Side-chain substitutions in a nanobody directed at an HNH nuclease domain

The surface that the nanobody covered on its target, an HNH nuclease domain-containing protein, comprised a cysteine-bearing loop, a polar, acidic loop and neighbouring helices with both charged and nonpolar side chains. All structures and binding outcomes described here were computed rather than measured.

Target sequence: MAKSRRAKACDISQAVKAKVWERDQHRCIFCGSAVNVMPNAHVVPASDGGMGIEENIITACTRLAENDCHFRFDNGTKEERAAMYAQARAHLKQFYPNLENIEVRYKKYRF

Starting nanobody: QVQLQESGGGLVQPGGSLRLSCAASGSPLSRYITGWYRQPPGKQREWVATIFPNGGTAYADSVKGRFAISRDNAKNTVYLQMNDLKPEDTAVYYCNASRGRRSSWGQGTQVTVSS

Structure prediction before any mutation:
Amino acid sequence: MAKSRRAKACDISQAVKAKVWERDQHRCIFCGSAVNVMPNAHVVPASDGGMGIEENIITACTRLAENDCHFRFDNGTKEERAAMYAQARAHLKQFYPNLENIEVRYKKYRF
Amino acid sequence: QVQLQESGGGLVQPGGSLRLSCAASGSPLSRYITGWYRQPPGKQREWVATIFPNGGTAYADSVKGRFAISRDNAKNTVYLQMNDLKPEDTAVYYCNASRGRRSSWGQGTQVTVSS
Repeated sequence: MAKSRRAKACDISQAVKAKVWERDQHRCIFCGSAVNVMPNAHVVPASDGGMGIEENIITACTRLAENDCHFRFDNGTKEERAAMYAQARAHLKQFYPNLENIEVRYKKYRF
Repeated sequence: QVQLQESGGGLVQPGGSLRLSCAASGSPLSRYITGWYRQPPGKQREWVATIFPNGGTAYADSVKGRFAISRDNAKNTVYLQMNDLKPEDTAVYYCNASRGRRSSWGQGTQVTVSS
């Protein structure tokens, strides 16, 4: 079944994963784990149109890891998600100082 | 499992400072996402600050620049240094430590900022 333009824009290419992996030094940006981590967490979720671009993707530990940070980032309490979102934004700003001006959500029509 | 005990609350004048402590036993806080939360009178509990296992920190906008969260791993304690306190900072302050799907809360410490 062919993917929609939105779904393709929200997918994370291998090139983006490689950049994110090296940017994040192969570790979860929340807990620092070097094991059971993947460079595949959307800061703005794919369900909200968050694109698979390096300015929207971070490395987080998986459900096999002690802290389960990716799951908590997506599904934790409102308060925990707010704290983790703030940390994710601060992390990304180190690499993209103009982050506030970067559109990370898929737009079906450009103007 | 981790047990948490807050301390350091009290009555302070506007502009004053307090340092809250969250001492833990049973497990090292360096493995936990640890945060401070507060419940103002008649309001819902709100997030204040968080320290992550890797040492990263995050703050609510209302306290940014005035509060600082830190961790002393040797004492297994997380601190909240509160400066330039305002009446709206009056609340019961709670410590929370979470790992995976488990979390623990302390019993709270009262902070009152009043002339």

Residues were numbered sequentially along each chain, without an antibody numbering scheme. Of the nanobody's three binding loops, CDR1 and CDR3 lay around target Glu66 to Arg72, while CDR2 spanned target Ile29 to Cys31 and the helix bearing Ala83 to Gln87. Substitutions were always in the nanobody, and each variant was made from and compared with the best design so far, termed the working design.

1. Arg31→Leu/Gly56→Leu was predicted to weaken binding greatly. In CDR1, Arg31 had formed a salt bridge with target Glu66 and a backbone hydrogen bond to Asn67; in CDR2, Gly56 had only grazed target Gln87. The variant had no reliable bound model, so neither leucine could be singled out.

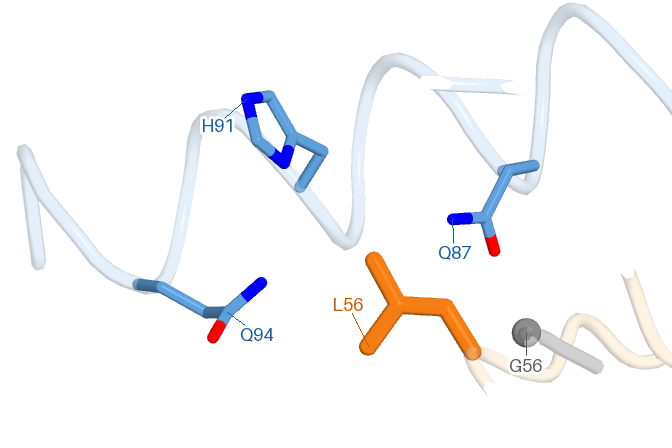
Gly56→Leu near target Gln87, His91 and Gln94, with the old side chain gray, the new one orange and target residues blue. In every panel, a dashed line is a polar contact in that particular model; some don't hold up in repeat predictions, and the text doesn't count them.

2. Thr50→Val/Ser98→Asp underperformed severely in silico. Thr50 of CDR2 had rested on target Ala83, and Ser98 of CDR3 had hydrogen-bonded to target Arg72 and Glu80. Aspartate might have been repelled by Glu80, although no dependable pose was available to confirm this.

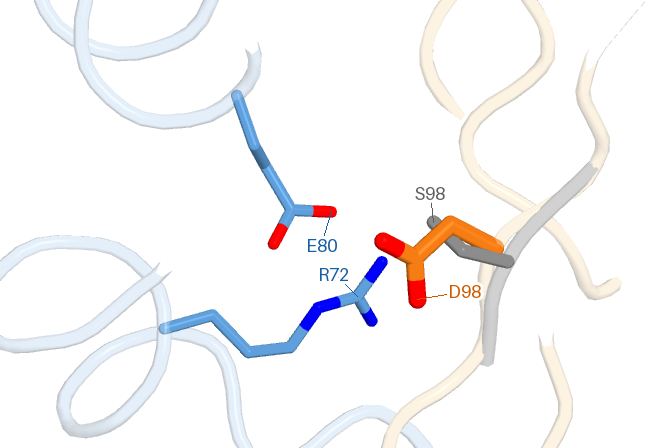
Ser98→Asp, laid onto the earlier design's pose, beside target Arg72 and Glu80.

3. A large predicted loss of binding followed Pro53→Tyr/Arg101→Asn. Pro53 of CDR2 had lain against target Cys31, while Arg101 of CDR3 had paired with target Asp68 and leaned on Phe71. The complex could not be modelled with confidence; tyrosine may have crowded the cysteine loop, or asparagine may have had too little reach.

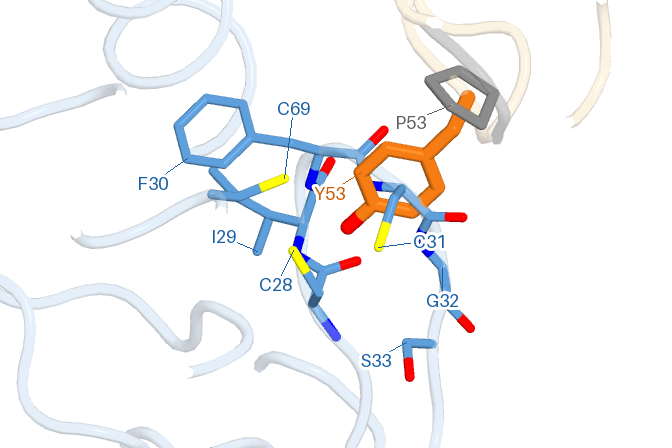
Pro53→Tyr, laid onto the earlier design's pose, beside target Cys28 to Ser33 and Cys69.

4. Tyr32→Ser/Gly56→Ala outperformed the starting design by a wide margin in silico. Position 32 in CDR1 had no stable target contact before or after, and Ala56, like glycine, merely brushed target Gln87. Elsewhere, Gly100 gained a backbone hydrogen bond to target Asn67, and framework Trp47 lost contact with target Glu79. These small shifts did not readily explain the gain, which may have reflected loop conformation. The variant became the working design.

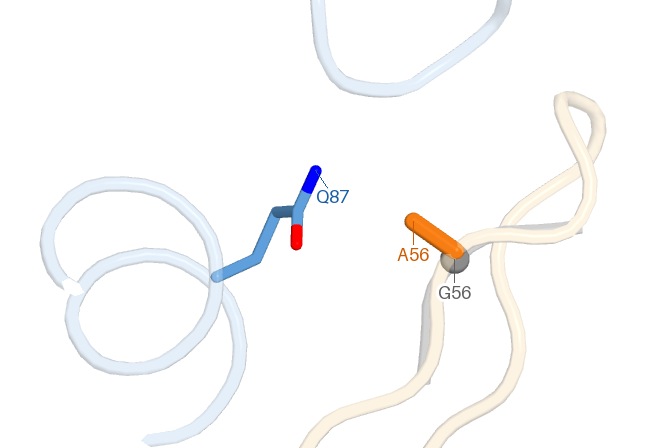
Gly56→Ala beside target Gln87.

5. Ser98→Leu/Arg99→Phe was predicted to weaken binding sharply, and gave no credible pose. Neither hydrophobic side chain could reproduce the hydrogen bonds from Ser98 to target Arg72 and Glu80, or the salt bridge from Arg99 to target Glu66. Burying these charged groups without a partner was one plausible cost.

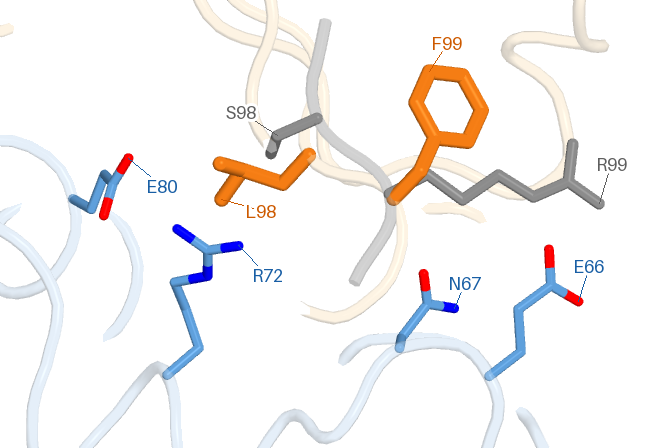
Ser98→Leu/Arg99→Phe among target Glu66, Asn67, Arg72 and Glu80.

6. In silico, Phe52→Ile/Arg99→Leu underperformed markedly. The Phe52 ring in CDR2 had spanned target Phe30, Met84 and Gln87, whereas isoleucine touched Phe30 and Cys31, apparently unable to bridge loop and helix. Leu99 still lay against target Glu66, without a salt bridge. Contacts from Arg31, Ile33 and Trp47 to target Asn67, Arg72 and Ala82, respectively, also disappeared.

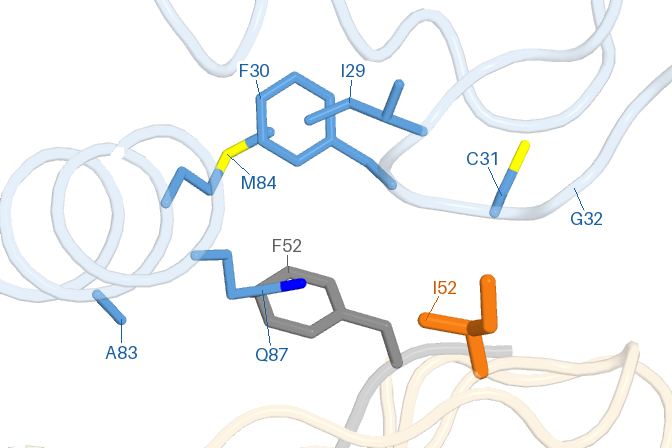
Phe52→Ile between target Ile29 to Gly32 and Ala83, Met84 and Gln87.

7. Predicted binding weakened greatly with Ser98→Arg/Arg99→His. Arg98 gave up the serine's hydrogen bonds and brought a positive charge close to target Arg72, a likely source of repulsion. His99 replaced the salt bridge to target Glu66 with a hydrogen bond. Arg31, Ile33 and Asn54 also lost interactions with target Asn67, Arg72 and Phe30, respectively.

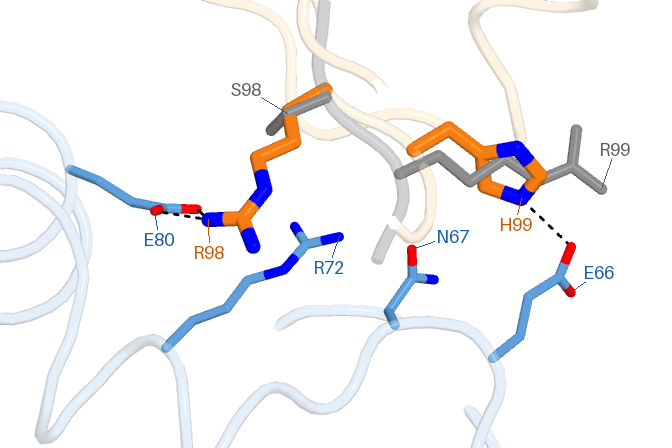
Ser98→Arg/Arg99→His among target Glu66, Asn67, Arg72 and Glu80.

8. Thr50→Leu/Phe52→Ile fell far short of the working design in silico and could not be placed reliably on the target. Leucine added bulk where threonine had met target Ala83, and isoleucine again removed the ring between target Phe30 and Met84. Two poor results with Ile52 suggested, without isolating it, that the ring mattered.

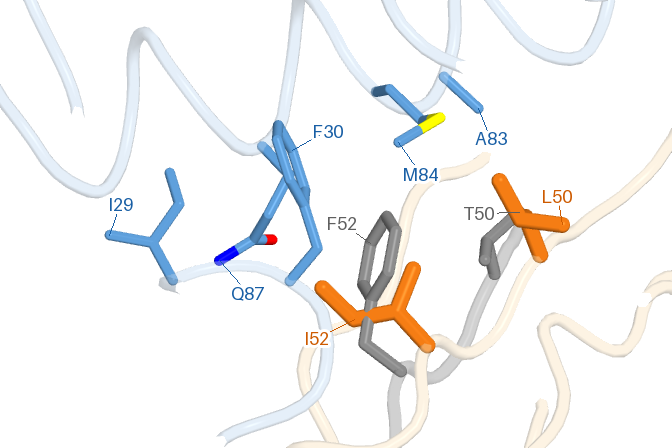
Thr50→Leu/Phe52→Ile near target Phe30, Ala83, Met84 and Gln87.

9. Arg99→Tyr/Arg101→Trp was predicted to weaken binding substantially. Both CDR3 salt bridges, to target Glu66 and Asp68, were lost. Tyr99 only skimmed target Asn67 and Arg72, Trp101 retained just the packing against target Phe71, and Gly100 lost its bond to Asn67. The two large rings seemingly offered little in return.

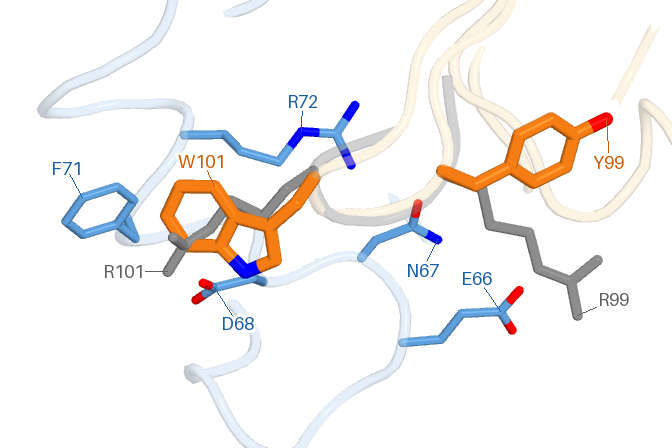
Arg99→Tyr/Arg101→Trp near target Glu66 to Asp68, Phe71 and Arg72.

10. Pro53→Gly/Gly100→Val underperformed heavily in silico. Gly53 traded packing on target Cys31 for a main-chain hydrogen bond with Phe30, and Asn54 gained one with Cys31. Val100 pressed against target Asn67 and Asp68 but lacked the glycine's backbone bonds to Asn67 and Arg72. Arg101 lost its salt bridge and Trp47 its contact with target Ala82. Valine may have displaced CDR3, and losing proline may have loosened CDR2.

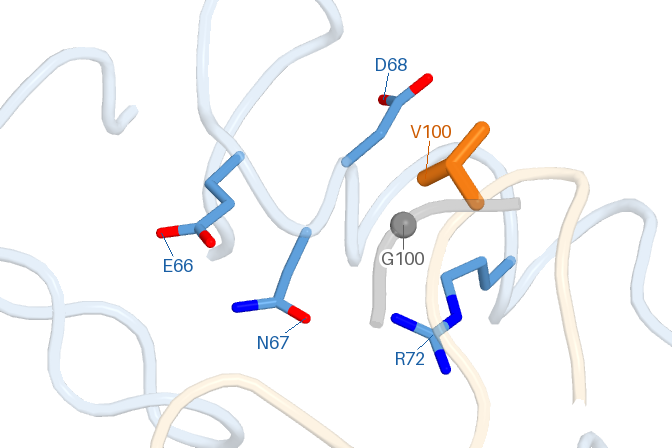
Gly100→Val among target Glu66 to Asp68 and Arg72.

11. Ile33→Met/Arg101→Tyr was predicted to strengthen binding. In CDR1, Ile33 had touched target Arg72, whereas the longer methionine reached target Glu80 and Met84. Tyr101 exchanged the salt bridge to target Asp68 for a hydrogen bond and packed against Asp68, Phe71 and Arg72, while Phe52 added contact with target Ala83. Broader packing probably helped, though neither substitution was tested alone. This variant became the working design.

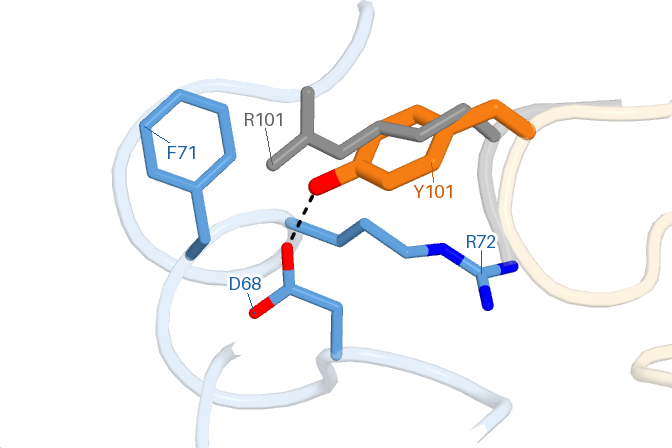
Arg101→Tyr beside target Asp68, Phe71 and Arg72.

12. Arg31→Ala/Arg99→Thr left predicted binding essentially unchanged and was not carried forward. Both salt bridges to target Glu66 vanished, but Ala31 kept the backbone bond to target Asn67 and Thr99 still touched Glu66. Gly100 now bonded to the main chain of Glu66 and Asn67, Ser98 gained a backbone bond to target Arg72, and Tyr101 left target Asp68. The salt bridges thus appeared dispensable here, perhaps because backbone bonds compensated.

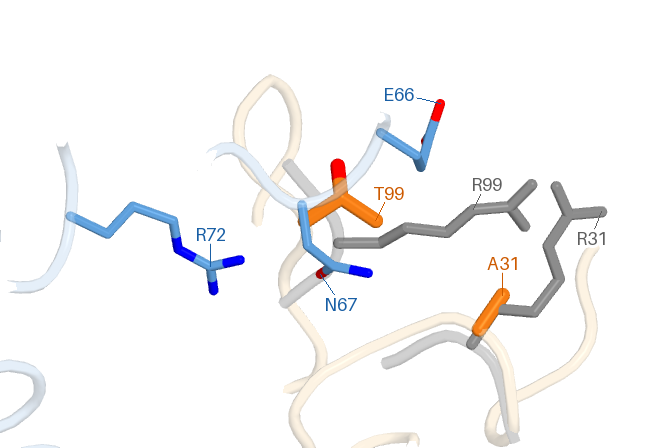
Arg31→Ala/Arg99→Thr near target Glu66, Asn67 and Arg72.

13. With Thr50→Asn/Pro53→Val, binding was predicted to weaken drastically, and no trustworthy pose emerged. Asparagine offered a polar amide to the methyl group of target Ala83, while valine removed the rigid ring that had rested on target Cys31. Either could have unsettled CDR2.

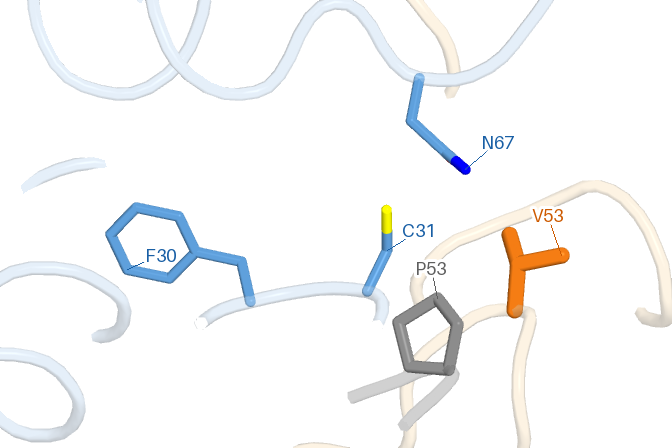
Pro53→Val near target Phe30, Cys31 and Asn67.

14. Ala56→His/Arg99→Asn underperformed the working design in silico. His56 added a hydrogen bond to the existing packing on target Gln87, but Asn99 moved from target Glu66 to Asn67. Gly100 and Tyr101 lost hydrogen bonds to target Asn67 and Asp68, and Met33 shifted from target Glu80 to Arg72. The new bond, with minor gains at Arg31 and Ser98, was evidently not enough.

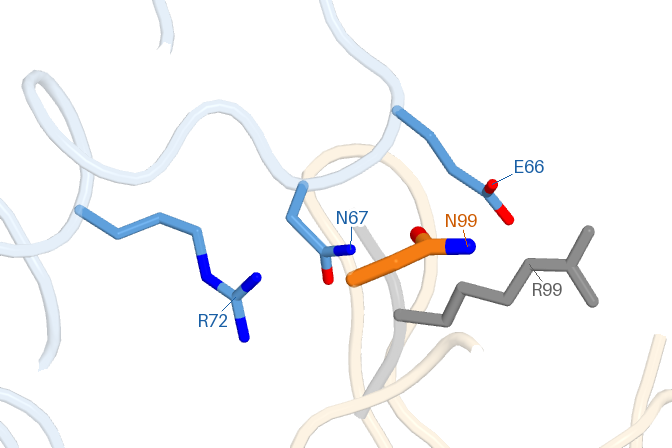
Arg99→Asn near target Glu66, Asn67 and Arg72.

15. Arg99→Asn/Tyr101→Phe performed on a par with the working design in silico and was not adopted. Asn99 made only glancing contacts, and Phe101, lacking the hydroxyl, left target Asp68, Phe71 and Arg72 for Glu66. Gly100 lost its bond to target Asn67, but new contacts from Arg31 to Glu66 and from Met33 and Ser98 to Arg72 may have compensated. Asn99 was therefore tolerable, hinting that His56 had contributed to the preceding loss.

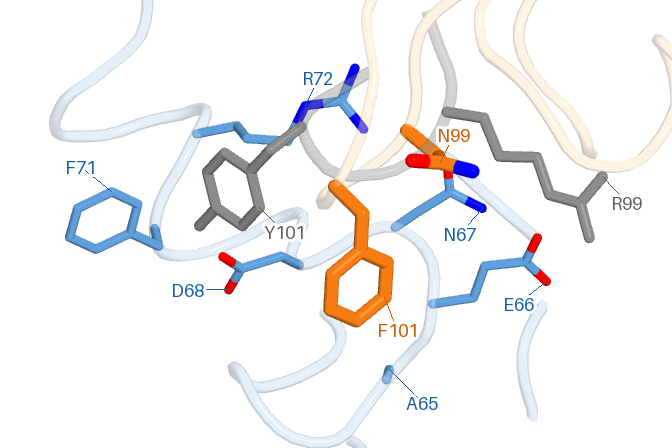
Arg99→Asn/Tyr101→Phe near target Ala65 to Asp68, Phe71 and Arg72.

16. Pro53→Leu/Gly100→Ser was predicted to weaken binding severely. The proline had met target Cys31, and the glycine backbone had bonded to target Asn67 and Arg72. Even a small side chain might have hindered that close approach, but the pose was uncertain and the two effects could not be separated.

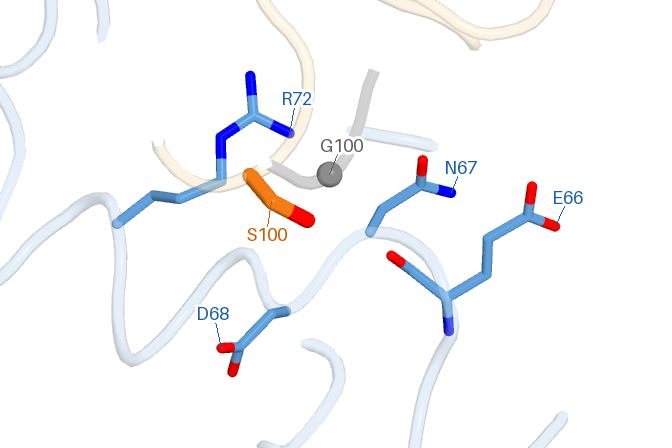
Gly100→Ser among target Glu66 to Asp68 and Arg72.

17. Arg31→Gly/Pro53→Ile underperformed by a wide margin in silico, with no convincing bound arrangement. Glycine removed a salt bridge to target Glu66, and isoleucine replaced the proline against target Cys31. Since Ala31 had been tolerated, loss of the proline seemed the likelier cause, although glycine could also have loosened CDR1.

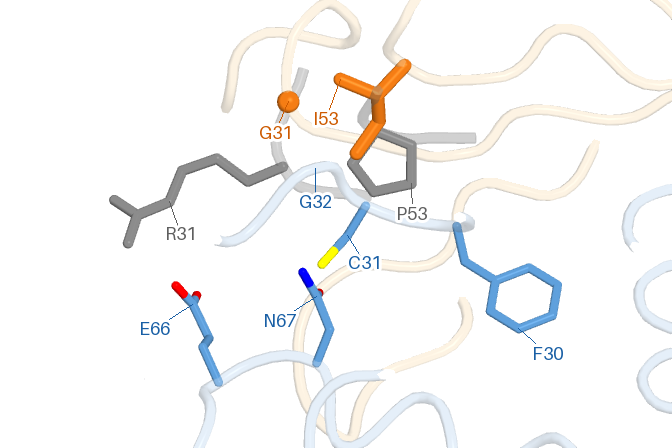
Arg31→Gly/Pro53→Ile near target Phe30 to Gly32, Glu66 and Asn67.

The best design overall was variant 11, carrying Tyr32→Ser/Ile33→Met/Gly56→Ala/Arg101→Tyr. It far outperformed the starting nanobody in silico, and its interface was modelled with confidence.

Final nanobody: QVQLQESGGGLVQPGGSLRLSCAASGSPLSRSMTGWYRQPPGKQREWVATIFPNGATAYADSVKGRFAISRDNAKNTVYLQMNDLKPEDTAVYYCNASRGYRSSWGQGTQVTVSS

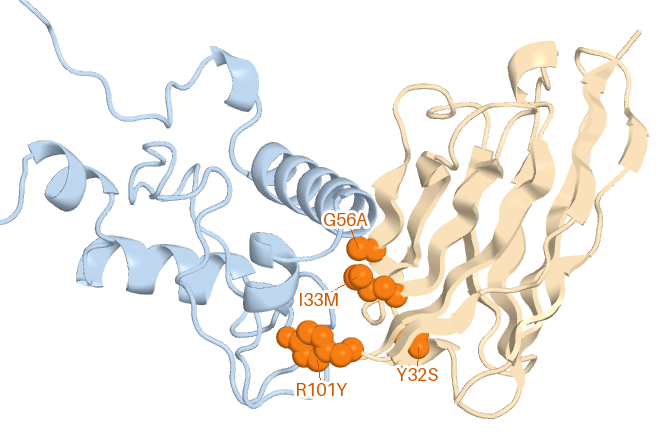
The final complex, with the target pale blue, the nanobody pale orange and side chains differing from the start as orange spheres.

With the caveat that all substitutions came in pairs, the predictions favored a closely fitted CDR2: compact Thr50 on target Ala83, aromatic Phe52 between target Phe30 and Met84, rigid Pro53 on target Cys31, and Asn54 bonding to the target backbone at Ile29 and Phe30. Small residues at 32 and 56 and methionine at 33 accompanied the gains, while framework Tyr37 and Trp47 covered the target helix around Glu79 to Ala83.

In CDR3, the predictions favored small, neutral, polar Ser98 between target Arg72 and Glu80, glycine at 100 for backbone bonding, and tyrosine at 101 against target Asp68, Phe71 and Arg72, with phenylalanine also tolerated. The salt bridges from positions 31 and 99 to target Glu66 appeared optional. The changes to avoid were charge or bulk at 98, large hydrophobic residues at 99, bulk at 56, and replacement of Thr50, Phe52, Pro53 or Gly100, each of which occurred only in variants predicted to bind more weakly.